The target is the reductase component of FADH(2)-dependent resorcinol hydroxylase from Rhizobium sp.

Target sequence: MTSALFGLNNLAPEGVGQNFRTTMRRFPATVTVITACATGDQRDHGMTVTAVTSVSMEPPSLLVCLNNRTFLHELLLCRPDFIVNVLTQDQIALSDAFSGKVSPEERFRNGEWQRHDNGVLYLPTAHAAIACRRVAAMPYGTHTVFIGQVVSADVSETTRPLLYENAQYCAASPAGLSA

Starting minibinder sequence: MSSEERLRKVYKEIVKDAKEKYKDLDLKPAEHPDGYILIGGTKNGKIMAILFTVSLKDPDKFIVLWDGDEKTVDEDKMKEEADKILDKFKKEAS

The two are predicted to dock like this:
Amino acid sequence: MTSALFGLNNLAPEGVGQNFRTTMRRFPATVTVITACATGDQRDHGMTVTAVTSVSMEPPSLLVCLNNRTFLHELLLCRPDFIVNVLTQDQIALSDAFSGKVSPEERFRNGEWQRHDNGVLYLPTAHAAIACRRVAAMPYGTHTVFIGQVVSADVSETTRPLLYENAQYCAASPAGLSA
Amino acid sequence: MSSEERLRKVYKEIVKDAKEKYKDLDLKPAEHPDGYILIGGTKNGKIMAILFTVSLKDPDKFIVLWDGDEKTVDEDKMKEEADKILDKFKKEAS
């Protein structure tokens, strides 16, 4: 039977959307700030994003999934260069700033931002900085999936990434440690 | 007239003319903190956007940006650049 069999997933019982939202909130996610620059005269943008994951190793690539209402989504359609800044556990204030708690004009005042060769600002103090070029964009529903080919990647050996789960910043602990 | 007012006026003319000329691209205007964006796409799912903004380096010039290709142009060349981009996108997306 074809994909239309029964239609159980599209029978969207009342509450499926809310159940899914609740489910995804309990998905621990690495906190990133994605940075971009509109033009060569340094119109800088950044936004806190958790919807990032690896794709291929040949070529090295990742995806980011952005809400179509965001300015970052529109910017990545015009210019492909962006950087994924994976935050450390002591960078909660930066995560909050780029989540909308600080105005766009003031967000870059905090942090030790530097200019990457691709013209985009990045955090050398982040847990990781992954410079990417967008090579594909796939709109779906309210979001667009962007495939980024990795141009460079650096990770700190001495820091731990900031996580987010159930509306709380958190950290991972190794599984199987003795009680 | 300020550079921003000139940009907005030219952008509106570009959008109007482009929607008529490129009906198959489902063109949509959008405002952005950095300027004005024209979003287009094909039925097979290819999507593009053009950013129009003022130049911060030369206040009498404007920027037309597509896919990282940034052109700094006079006001009266902005429509020509947009048409070149849209023609190229249609050709590559076919």

All structures and binding outcomes here are computational predictions, not laboratory measurements.

## Mutant 1

Should I prioritize Asp34→Glu + Gly41→Lys + Leu51→Phe when choosing binders to make? In the starting binder, Asp34 touches target Ala38, Arg43 and His45, Leu51 touches target Cys78, and Gly41 has no steady partner.

No, predicted binding falls, so the starting design stays. Glu34 keeps only target His45, while Phe51 adds target Thr39 and Phe71. Binder Glu70 also sits close to target Asp41, and repulsion between these acids may contribute.

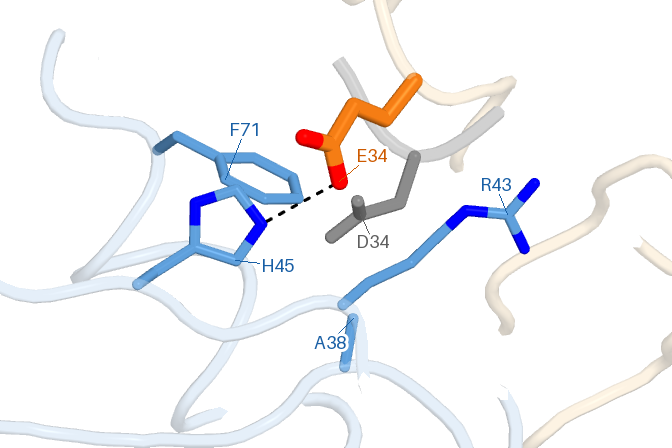
Asp34→Glu beside target Arg43 and His45, with the old side chain gray, the new one orange and target residues blue. These views use one predicted model apiece and draw its polar contacts as dashes; the text counts only contacts that most of the models share.

## Mutant 2

Consider Ala30→Lys + His32→Phe + Asp34→Glu. Ala30 grazes target Glu74, His32 lies against target Phe71 and Glu74, and Asp34 hydrogen-bonds to target His45. Does this raise, lower or preserve binding?

It lowers predicted binding and is dropped. Lys30 forms a salt bridge with target Glu74 and Phe32 reaches target Arg69 and Thr70, but Glu34 touches only target Phe71. Losing the aspartate's contacts may outweigh the gains.

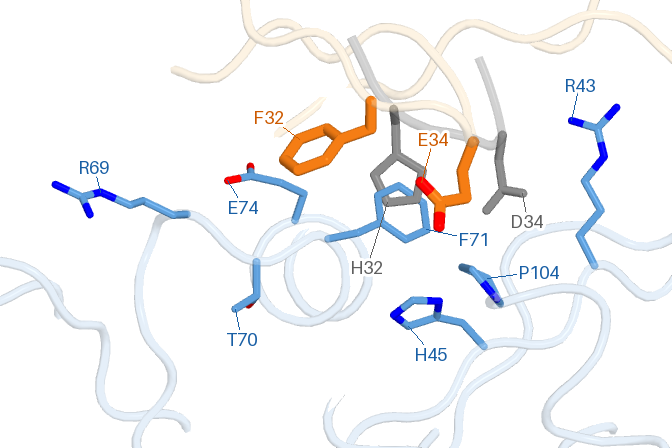
His32→Phe + Asp34→Glu near target His45, Phe71 and Glu74.

## Mutant 3

Following Asp34→Glu + Ile39→Asn + Gly41→Lys + Leu56→Lys, how does the binder compare with the starting design? Asp34 bonds to target His45, Leu56 rests on target Asp41 and Arg43, and Ile39 and Gly41 lack steady contacts.

It is predicted to bind better and becomes the best design so far. Asn39 and His32 hydrogen-bond to target Glu74, Glu34's backbone bonds to target Arg43, and Lys56 keeps the leucine's partners. Mutant 1 also has Glu34 and Lys41, so the difference probably lies with Asn39, Lys56 or keeping Leu51.

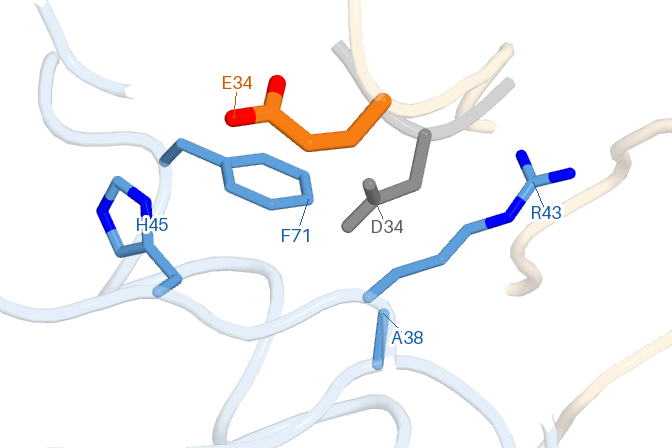
Asp34→Glu near target Arg43, His45 and Phe71.

## Mutant 4

Is Asn39→Tyr + Gly68→Leu + Glu70→Tyr a poorer binder than the best design so far? Asn39 bonds to target Glu74, Gly68 pairs backbones with target Cys78, and Glu70 meets target Thr39 and Gly40.

Yes, it is predicted to be far poorer and is discarded. No reliable bound arrangement emerges. One possibility is that leucine distorts a loop that needs glycine's flexibility.

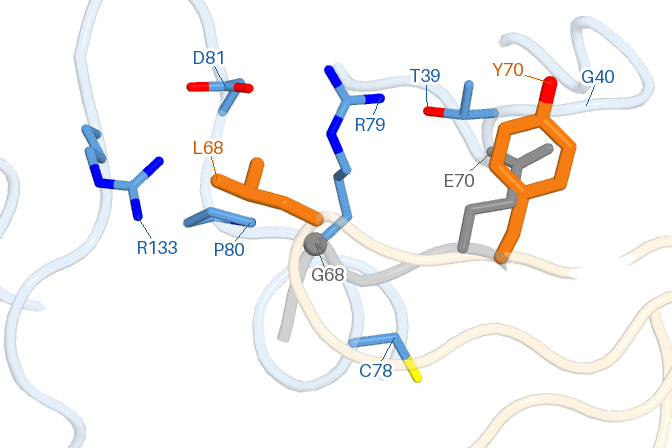
Gly68→Leu + Glu70→Tyr with target Thr39, Gly40 and Cys78.

## Mutant 5

Would His32→Met + Glu34→Asp + Ile37→Leu + Lys57→Asp help or hurt? His32 and Ile37 cover target Phe71 and Glu74, Glu34 meets target Arg43 and Phe71, and Lys57 touches target Asp41.

It hurts predicted binding greatly and is not kept. Asp34 bonds to target His45, but Met32 cannot replace the hydrogen bond to target Glu74, Leu37 leaves target Phe71, and Asp57 loses target Asp41, perhaps through charge repulsion.

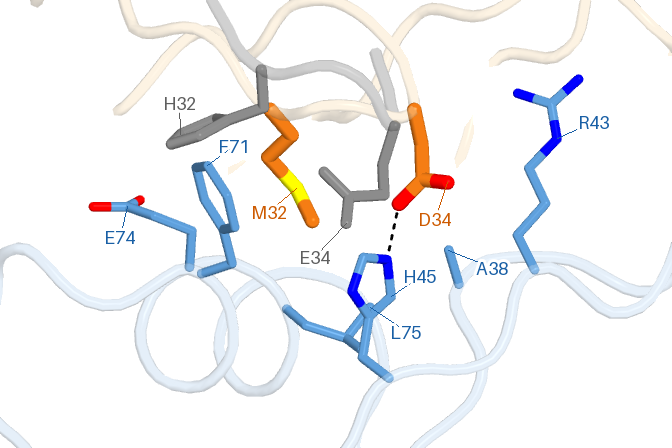
Glu34→Asp + His32→Met near target His45, Phe71 and Glu74.

## Mutant 6

Should I prioritize His32→Arg + Asn39→Ile + Thr53→Pro + Lys56→Leu? His32 and Asn39 hydrogen-bond to target Glu74, Thr53 to target Arg43, and Lys56's backbone to target Asp41.

No, set it aside, because predicted binding falls sharply. Its placement on the target is too uncertain to assign contacts. Proline, which lacks a backbone NH, may disrupt the strand running past target Arg43.

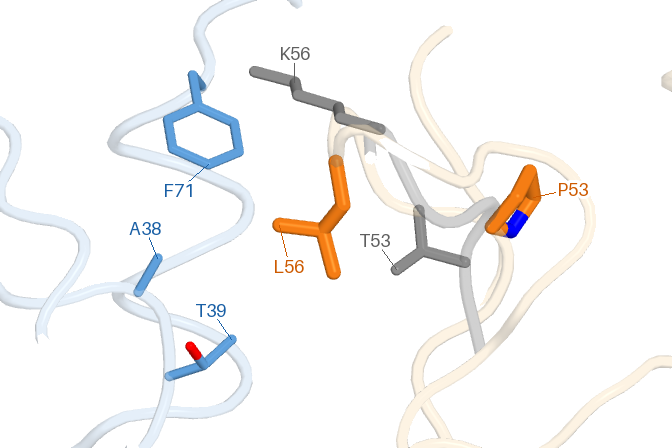
Lys56→Leu + Thr53→Pro with target Ala38, Thr39 and Phe71, the old binder overlaid on the new pose.

## Mutant 7

Consider Leu51→Thr + Val54→Asp + Lys56→Arg. Leu51 touches target Cys78, while the backbones of Val54 and Lys56 bond to target Arg43 and Asp41, respectively. Does binding rise, fall or hold?

Predicted binding falls steeply, and the mutant is dropped. Without a dependable model of the complex, contacts cannot explain this, though aspartate suits strands poorly and may unsettle this one.

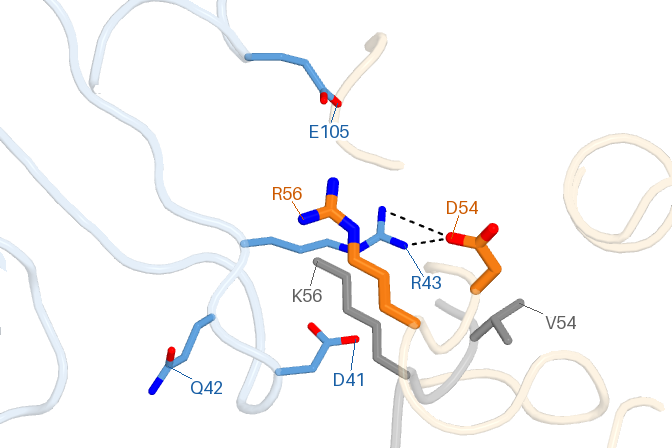
Lys56→Arg + Val54→Asp with target Asp41, Gln42 and Arg43.

## Mutant 8

After His32→Lys + Glu34→Asp + Lys41→Gly + Lys56→Glu, how does the binder compare with the best design so far? His32 and Glu34 share target Phe71, Lys41 brushes target Pro139, and Lys56 lies against target Asp41 and Arg43.

It is predicted to bind worse and is left behind. Lys32 and Glu56 form salt bridges with target Glu74 and Arg43, respectively, but Glu56 also neighbours the acidic target Asp41. Binder Ile37 and Leu51 lose their packing, which may cost more than the bridges return.

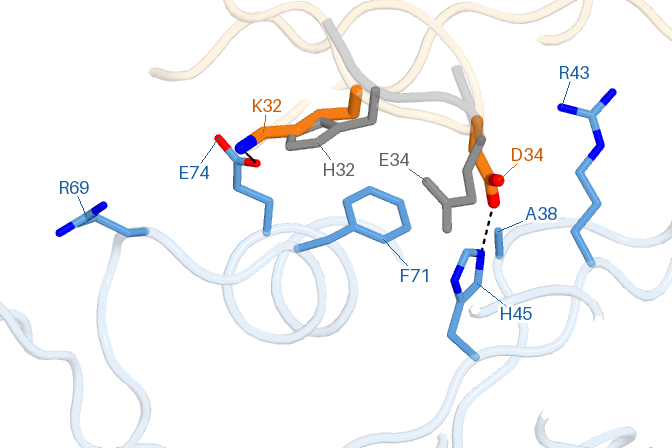
Glu34→Asp + His32→Lys near target His45, Phe71 and Glu74.

## Mutant 9

Is Ser55→Trp + Ile63→Lys + Trp66→Val a poorer binder than the best design so far? Ile63 rests on target Thr39, Ser55 grazes target Asp41 and Arg43, and Trp66 skims target Cys78.

Yes, it is computed to be much poorer and is rejected. Trp55 and Lys63 both engage target Asp41, but position 63 leaves target Thr39, and His32 and Glu34 lose hydrogen bonds to target Glu74 and Arg43. The new polar contacts apparently fail to compensate.

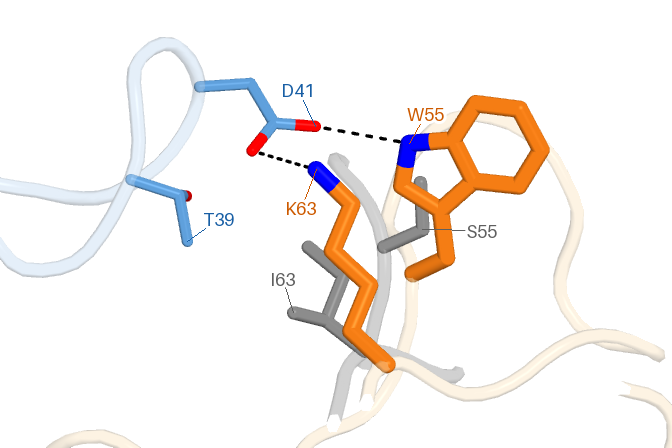
Ile63→Lys + Ser55→Trp near target Thr39 and Asp41.

## Mutant 10

Would Ala30→Lys + His32→Phe + Leu65→Val help or hurt? Ala30 scarcely reaches target Glu74, His32 contacts target Phe71 and Glu74, and Leu65 touches target Cys78.

It helps predicted binding and becomes the best design so far. Lys30 pairs with target Glu74 and bonds to target Asn68's backbone, Phe32 spreads over target Arg69, Thr70, Phe71 and Glu74, and Val65 adds target Arg79. Mutant 2 also carries Lys30 and Phe32, so any benefit from them seems to depend on the other substitutions present.

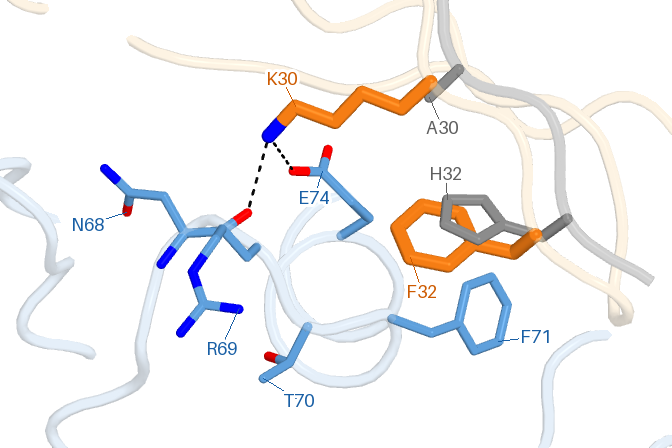
His32→Phe + Ala30→Lys near target Asn68, Phe71 and Glu74.

## Mutant 11

Should I prioritize Ile37→Val + Leu51→Phe + Thr53→Val? Ile37 and Leu51 both touch target Phe71, and Thr53 hydrogen-bonds to target Arg43.

There is no particular reason to, as predicted binding is about the same, and it is not adopted. Phe51 adds target Ala38 and Thr39, Val37 leaves target Phe71, and Val53 loses the hydrogen bond. Gains and losses may cancel.

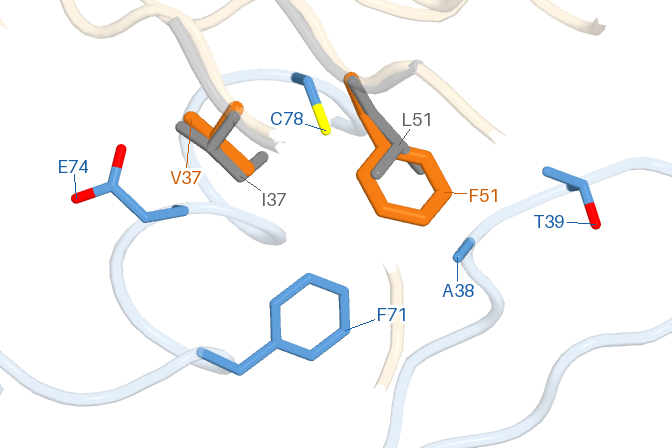
Leu51→Phe + Ile37→Val near target Thr39, Phe71 and Glu74.

## Mutant 12

Consider Glu34→Val + Lys41→Phe + Lys56→Trp. Glu34 now bonds to target His45, Lys41 brushes target Pro139, and Lys56 contacts target Asp41 and Arg43. Is binding raised, lowered or preserved?

Predicted binding is greatly lowered, so the mutant is discarded. Val34 loses target His45, Phe41 finds no steady partner, and Trp56 shifts to target Thr39 and Gln42. Hydrophobic side chains may be a poor match for this polar patch.

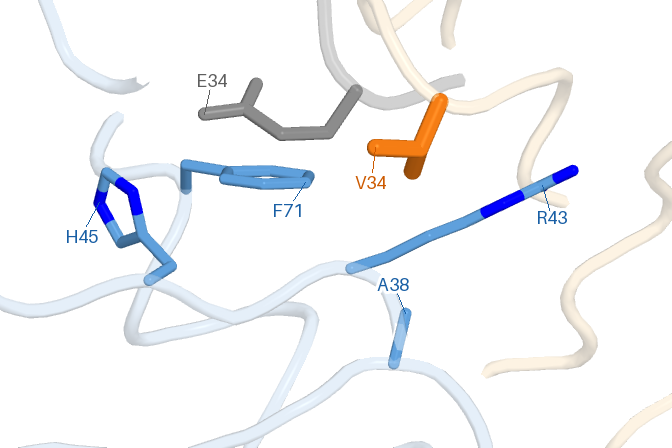
Glu34→Val near target Arg43, His45 and Phe71.

## Mutant 13

Following Ile37→Val + Leu51→Phe + Asp69→Asn, how does the binder compare with the best design so far? Ile37 touches target Phe71 and Glu74, Leu51 touches target Phe71, and Asp69 has no steady contact.

It is predicted to bind slightly better and is carried forward. Val37 keeps target Glu74, Phe51 keeps target Phe71, and Asn69 just grazes target Cys78. The contacts show no clear gain, but comparison with mutant 11 suggests that keeping Thr53 or neutralizing Asp69 helps.

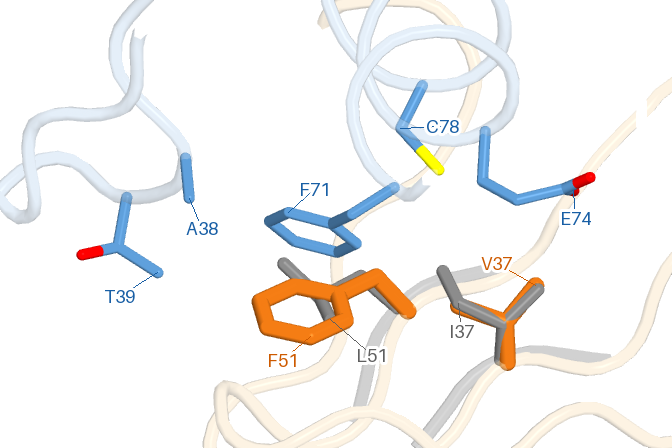
Leu51→Phe + Ile37→Val near target Phe71, Glu74 and Cys78.

## Mutant 14

Is Thr53→Asp + Ser55→Trp + Val65→Met a poorer binder than the best design so far? Thr53 bonds to target Arg43, which Ser55 grazes, and Val65 touches target Cys78 and Arg79.

Yes, it is predicted to be poorer and is not kept. Asp53 forms a salt bridge with target Arg43 and Met65 adds target Ala38 and Thr39. However, Val54's backbone bond and Lys56's packing with target Arg43 disappear, which may matter more.

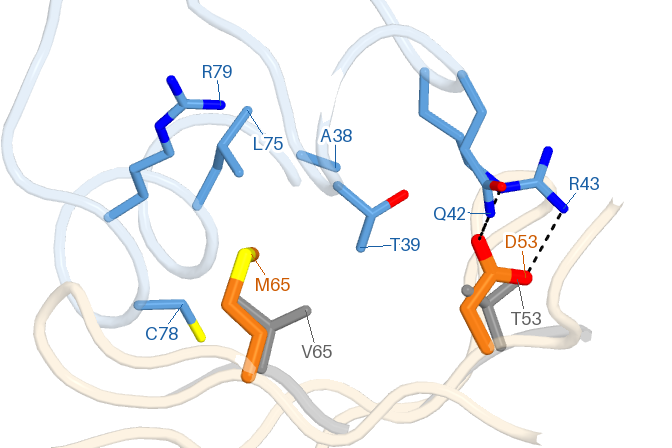
Val65→Met + Thr53→Asp near target Thr39, Arg43 and Cys78.

## What does this target want from a binder?

The best design overall is mutant 13, which inherits the substitutions of mutants 3 and 10. It is predicted to bind far better than the start, with a confidently modelled interface.

Final sequence: MSSEERLRKVYKEIVKDAKEKYKDLDLKPKEFPEGYVLNGKTKNGKIMAIFFTVSKKDPDKFIVVWDGNEKTVDEDKMKEEADKILDKFKKEAS

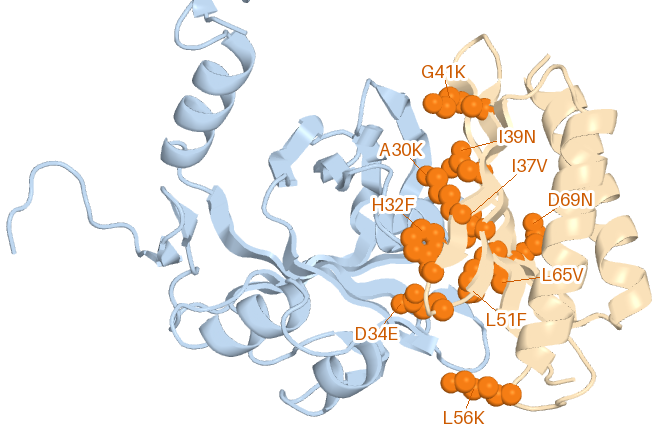
The final complex, with the target pale blue, the binder pale orange and side chains that differ from the start as orange spheres.

The predictions favor surrounding target Phe71 and Glu74 with both nonpolar packing (binder Phe32, Val37 and Phe51) and partners for the acid (positive Lys30 and hydrogen-bonding Asn39). Aliphatic binder residues supply further packing: Ile47 and Ala49 on target Leu77, Ile63 on target Thr39, and Val65 on target Cys78.

They also favor acids at binder positions 34, 67 and 70, facing target His45, Arg134 and Arg79, respectively. Binder Thr53 and the Val54 backbone hold target Arg43, while the backbones of Asp67 and Gly68 pair with target Cys78.

The predictions disfavor combinations that put proline or aspartate at binder positions 53–54, tryptophan at 55–56, charge at 63 or bulk at 68, and extra salt bridges do not guarantee a gain. Every substitution comes in a group, so these preferences are inferences about combinations.